Mutating a helical minibinder against a Flammeovirga FMN reductase-like protein

The starting design was an 81-residue minibinder that laid its first two helices against an NADPH-dependent FMN reductase-like domain-containing protein from Flammeovirga. All structures and binding effects here were computed and would need confirming by experiment.

Target sequence: MKNGIILLGSSSSKGFTFQLSQLISKEFDYPIIDLKEKNILPFDYNFNNQNDDFIELFDEILKYDHIVFATPVYWYSMSGIMKTFFDRLTDGLILHKDKGRLLRGKSMSVISTGTDEDVVDYYFKPFKSSANYLGMKFKWEIYVSSKEGMRVTIEDLKEHIKEKS

Starting binder: GMSVDEQITEIIEKGFEVIEELKKYAPEDYEEVNEKVRKFKQALVELDFGDDEEPVLKKLKKTYEEMEKLLEKFKAEAAAQ

The two are predicted to dock like this:
Amino acid sequence: MKNGIILLGSSSSKGFTFQLSQLISKEFDYPIIDLKEKNILPFDYNFNNQNDDFIELFDEILKYDHIVFATPVYWYSMSGIMKTFFDRLTDGLILHKDKGRLLRGKSMSVISTGTDEDVVDYYFKPFKSSANYLGMKFKWEIYVSSKEGMRVTIEDLKEHIKEKS
Amino acid sequence: GMSVDEQITEIIEKGFEVIEELKKYAPEDYEEVNEKVRKFKQALVELDFGDDEEPVLKKLKKTYEEMEKLLEKFKAEAAAQ
């Protein structure tokens, strides 16, 4: 049985990144959490942000073996919403070490969208470095360009993900 | 009727179905079809920037209709063989 979850970090709950997330969700039975709908405050060195949604969200994602990050490419990087989530993983390394250690051995994957034919060569490196630091296995990354026409269809994406799973 | 959000969801589902059908009838490198498919996908990317949905819905409908018209053309040509 597949046991994964999708974290969507987009400025729109209905855009291209969300639509691709739904394809993964339907094919592999992965629930979607839309980060835009969560109150996640920026990282705070004094931890004055603990009354937000981050810890509940972190507890939820820890139930899964595979975490898929879905983000459009904004200014050559992940979305700000997604970056705020990644910054807050520090809470799981400092305040909640027992929870942070539960990421070890889990899998990470990334799907991103954009208007350019390709992403810059360093675009996925922050995800891969984060996975390595957290003790997670980085399984696959996919960039889907709006310029690909008919070449990349829904069925092509499903096959690609299935082969890499 | 349907809300803007519901109309967007519906037109996106229909659009991807038309794209899959076009792949069956049109050559992979057929530029007119690929141009219309790219326009539809580009409208979807505009939703990722989180701005006004009604102008994007208008673009989605227009690009969907253009793709559907091409699909009807190719299906009619295949049936005439």

The end of the binder's second helix, from L44 to F49, sat against the target's S10–T17 stretch and nearby Y74. Its middle followed target residues S146–V152, while the first helix touched the target's K14, Q19 and T153–D156. Each design was made from the best one so far, the parent sequence, and compared with it.

The first design combined I12H, R38W and L44N, which were predicted to hurt binding. In the parent, I12 had rested on target Q19, R38 on target K147 and L44 on target F16. The mutant could not be placed reliably, leaving its contacts unknown and no single mutation to blame.

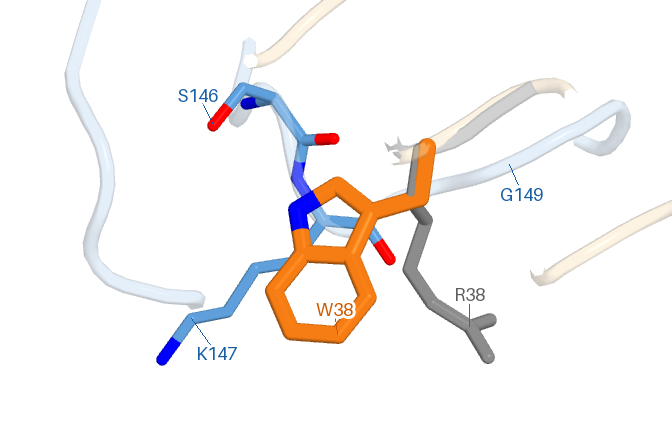
R38W, overlaid on the parent's pose near target S146, K147 and G149, with the old side chain gray, the new one orange and target residues blue. Here and below, any dashes link polar atoms that lie close in one sampled model; a bond that most other predictions lack is treated as absent in the text.

P27M with L44N weakened modelled binding. P27, in a binder loop, had only grazed target M150, whereas L44 both packed against target F16 and shared a backbone hydrogen bond with it. No convincing pose emerged, but polar asparagine was plausibly a poor substitute for leucine against an aromatic ring.

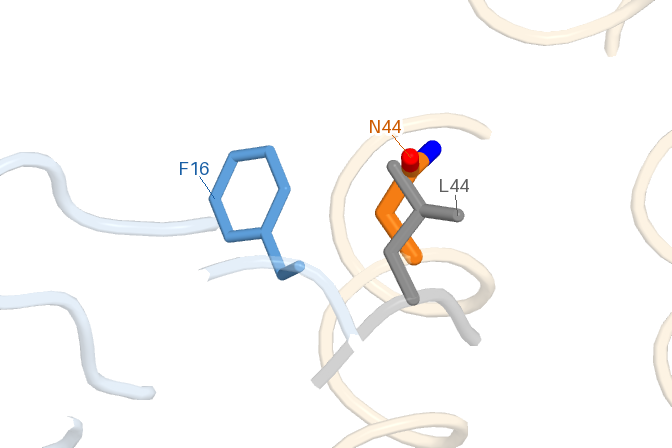
L44N beside target F16.

For E20N, A26N and F49V together, the computed verdict was destabilizing for binding. E20 had hydrogen-bonded to target T153 and the backbone of I154 and E155, A26 had brushed target M150, and F49 had leaned on target Y74. Shorter side chains at 20 and 49 may have fallen short, though the mutant's position was too uncertain to tell.

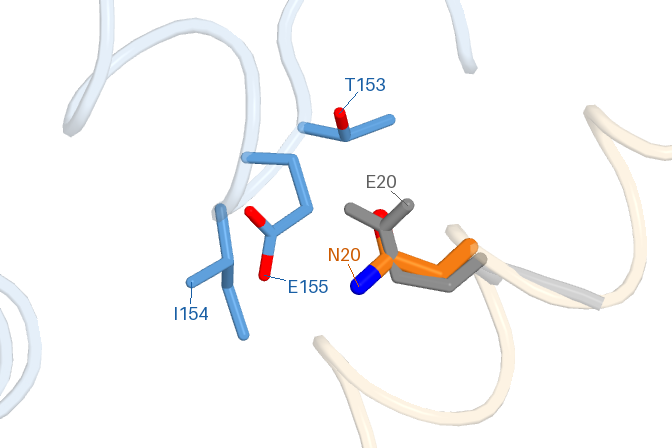
E20N, overlaid on the parent's pose near target T153, I154 and E155.

The combination of E20N, E28D and D48E was predicted to weaken binding, and it gave no dependable pose. Besides altering E20 and the loop residue E28, it lengthened D48, which had hydrogen-bonded to target S10, T17 and T113 and to the backbone of F16 and T17. Glutamate kept the charge, but its extra carbon may have misplaced the carboxylate.

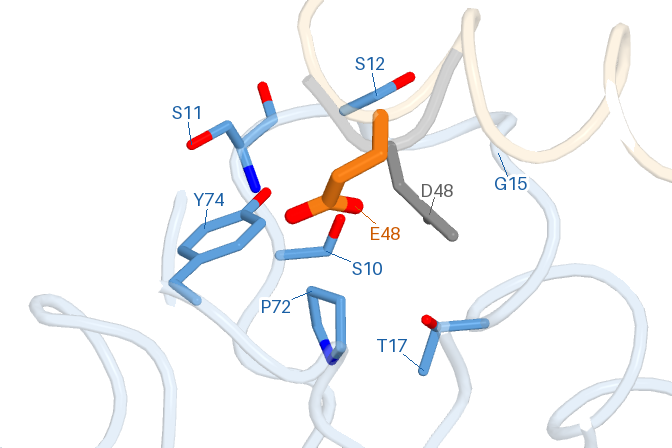
D48E, overlaid on the parent's pose among target S10, S12, G15, T17 and Y74.

Introducing V37F and L47E impaired binding in the model. V37 had sat against target G149, and L47 against target K14 and G15. A ring might have crowded the glycine, and glutamate gave up hydrophobic surface, but with the complex unsettled these remained guesses.

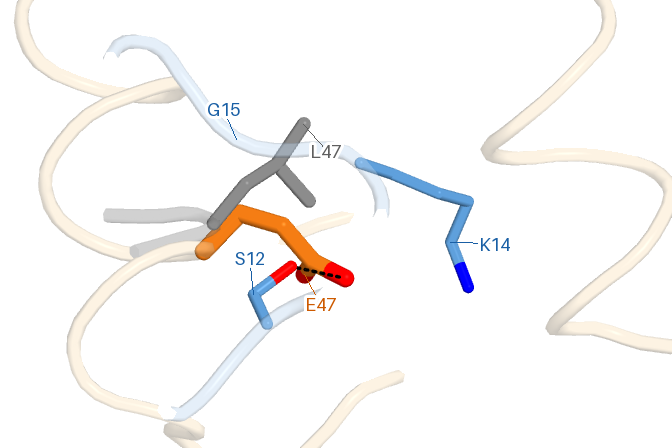
L47E near target S12, K14 and G15.

A design carrying V37L and D48S was predicted to underperform the parent. Leucine added bulk facing target G149, while serine removed the carboxylate from the target's cluster of hydroxyls and backbone amides. The binder found no well-defined position, perhaps because serine could not replace aspartate's hydrogen bonds.

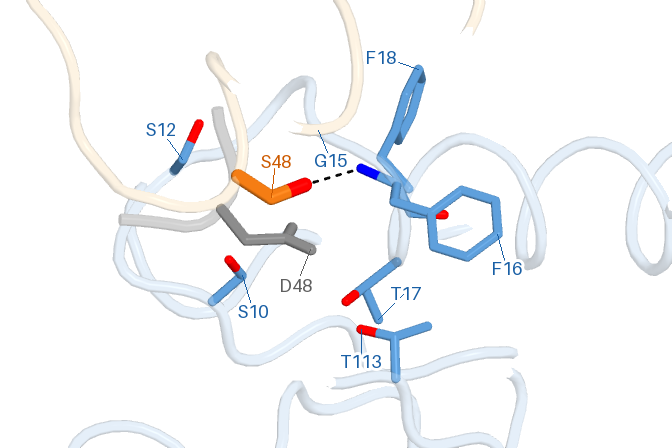
D48S near target S10, F16, T17 and T113.

K41R and F49L were evaluated next and hurt predicted binding. K41 had lain against target S146 and hydrogen-bonded to the backbone of G149 and V152. Arginine kept the charge with a different shape, and leucine removed the ring beside target Y74. The pose was too doubtful to show which mattered.

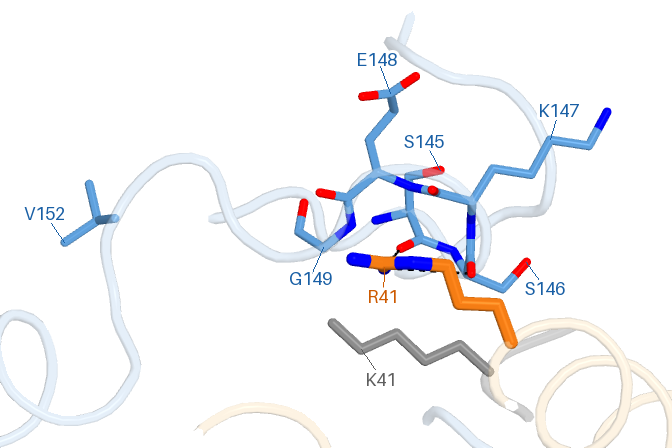
K41R near target S146, G149 and V152.

R38A, L47M and D48M together weakened computed binding and left the docking uncertain. Alanine removed most of the side chain that had met target K147, and M47 altered the surface facing target K14 and G15. M48 put a nonpolar group among hydrogen-bond donors, a likely liability.

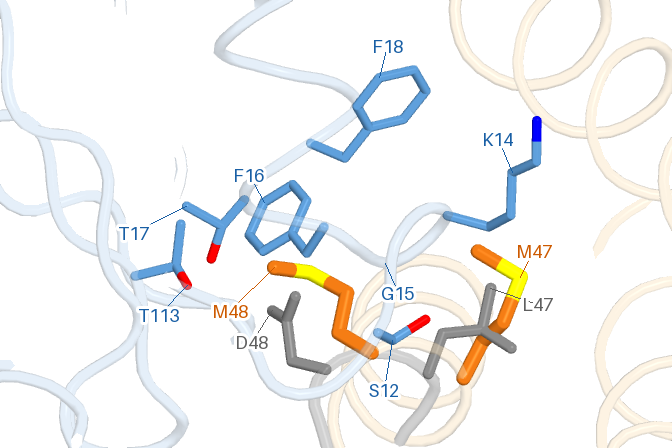
D48M and L47M, overlaid on the parent's pose near target S12, K14, G15 and T17.

L44M, V45F and D48E were judged destabilizing for the modelled complex, which had no trustworthy pose. All three original residues had touched target F16, and V45 had also touched target T115. Longer or bulkier side chains may have disturbed a close fit. The starting design remained the parent.

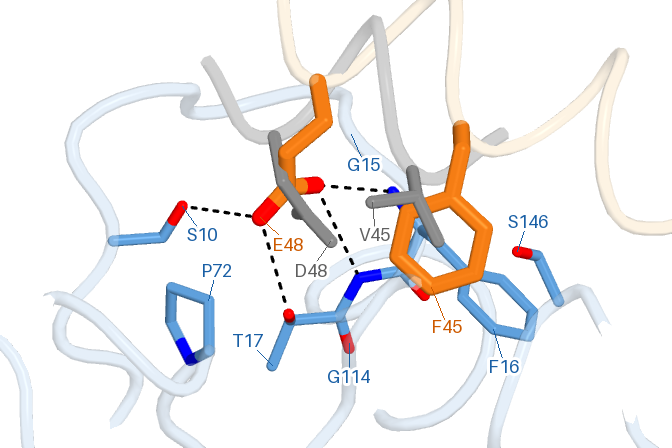
D48E and V45F near target S10, F16, T17 and G114.

I11V with V33A was predicted to strengthen binding greatly. Position 11 made no consistent target contact before or after, and A33 touched target M150 as V33 had. The binder's K23 and V37 now also packed against that methionine, while its F16 left target I154 and its E20 left target T153. The smaller side chains may have let the helices settle around M150, although neither was tested alone. This became the parent sequence.

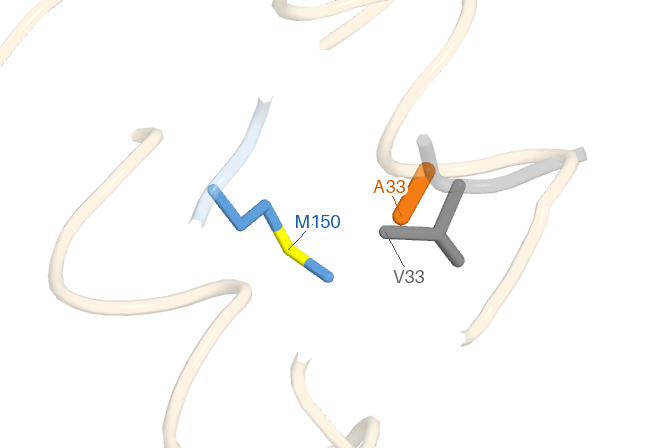
V33A against target M150.

Adding E28D and V37T impaired modelled binding. D28 still skimmed target M150 and R151, and T37 still met target G149 and M150. Binder K23 lost its hold on M150, while binder F16 and E20 regained contact with target I154. Threonine's hydroxyl may have suited the methionine less well than valine's methyl, and the parent was kept.

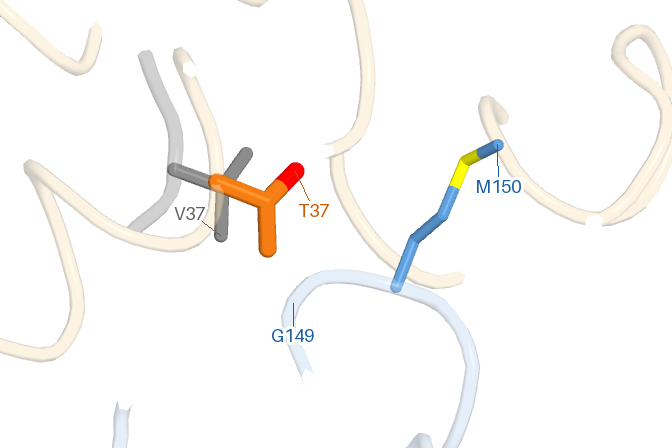
V37T beside target G149 and M150.

The design carrying N34G and F49L fell far short of the parent in predicted binding and could not be docked with confidence. N34 had hydrogen-bonded to the backbone of target M150. Glycine removed that side chain and may also have loosened the helix, while leucine again replaced the ring facing target Y74.

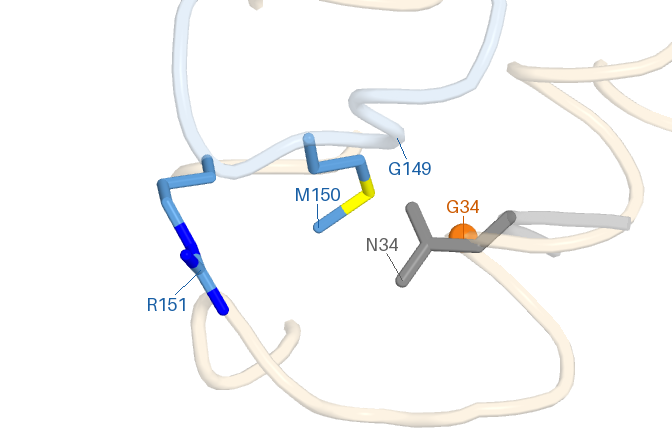
N34G near target G149, M150 and R151.

L22A paired with R38L hurt computed binding badly, again without a reliable pose. L22 had only just reached target M150, but R38 in this parent both packed on target K147 and hydrogen-bonded to its backbone. Like the earlier tryptophan and alanine, leucine lacked arginine's long, polar reach, though trimming L22 might also have disturbed the binder's own packing.

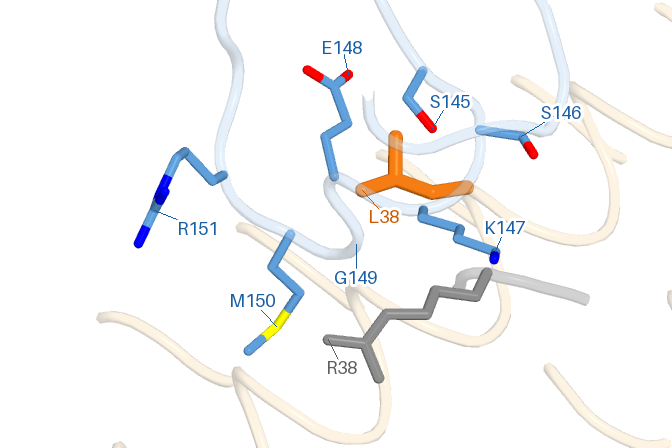
R38L, overlaid on the parent's pose near target S146, K147 and E148.

K41Y and F49Q strengthened predicted binding. K41 had formed a salt bridge with target E148 and a hydrogen bond to the G149 backbone. Tyrosine gave these up but packed against target F16, S146, G149 and V152, suggesting that a broad ring suited this spot better than lysine or arginine. Q49 only brushed target S11, Y74 and T115. Binder Q42 gained hydrogen bonds to target T115 and S146, K23 reached target T153, and V45 left T115. Both mutations were carried forward, their contributions unseparated.

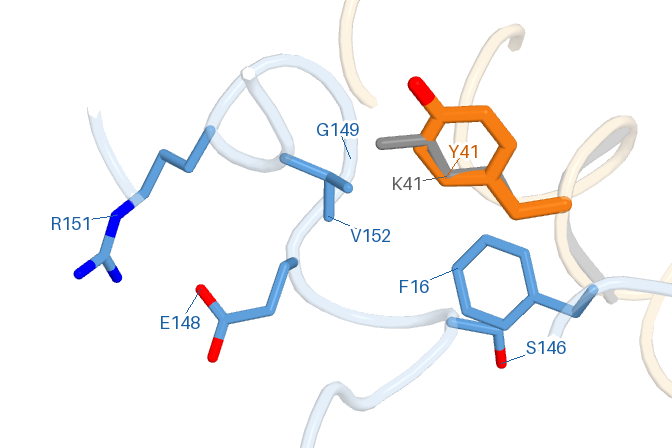
K41Y among target F16, S146, E148, G149 and V152.

I8T, F16M and Q49Y together were computed to improve binding. T8 kept the contact with target K14, and M16 the one with target Q19, while Y49 restored aromatic packing against target Y74. Binder D5 and T9 gained hydrogen bonds to target K14, and I12 packed against it, though Q42 lost its bond to target T115. The gain could have come from the ring, the closer first helix or both, and all three mutations were kept.

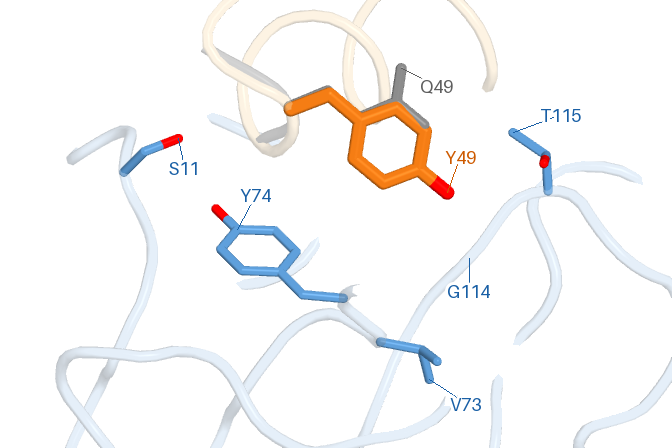
Q49Y near target S11, Y74 and T115.

That design was the best overall, with a confidently modelled interface and far better predicted binding than the start. It carried I8T, I11V, F16M, V33A, K41Y and F49Y.

Final binder: GMSVDEQTTEVIEKGMEVIEELKKYAPEDYEEANEKVRKFYQALVELDYGDDEEPVLKKLKKTYEEMEKLLEKFKAEAAAQ

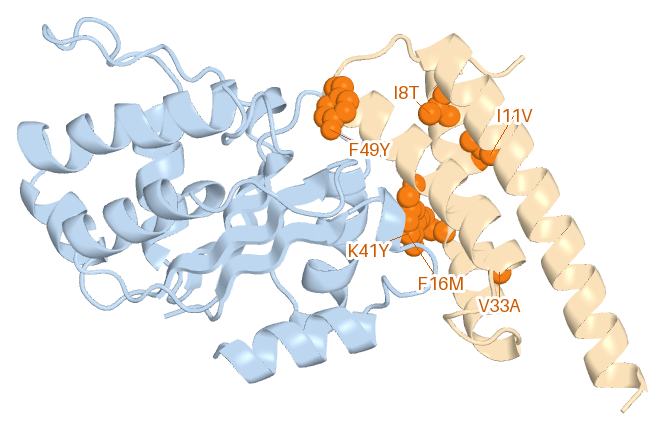
The final complex, with the target pale blue, the binder pale orange and side chains differing from the start as orange spheres.

For this target, the predictions favored a binder with aspartate at 48, hydrogen-bonding to target S10, T17 and the neighboring backbone, and with L44, V45 and L47 covering target G15 and F16. They favored tyrosine at 41 across target F16 and S146–V152, and compact nonpolar residues, A33 and V37, around target M150, helped by L22 and K23. N34 and R38 held target M150 and K147, while D5, T9 and E53 offered polar partners to target K14. Position 49 seemed more tolerant, since glutamine and tyrosine both appeared in improved designs, with tyrosine packing on target Y74.

The predictions disfavored designs that replaced D48 or L44, put a larger or polar residue at 37, or removed the polar side chains at 34 and 38. Because mutations always came in groups, and most weaker designs had no reliable pose, these preferences are inferences about each position.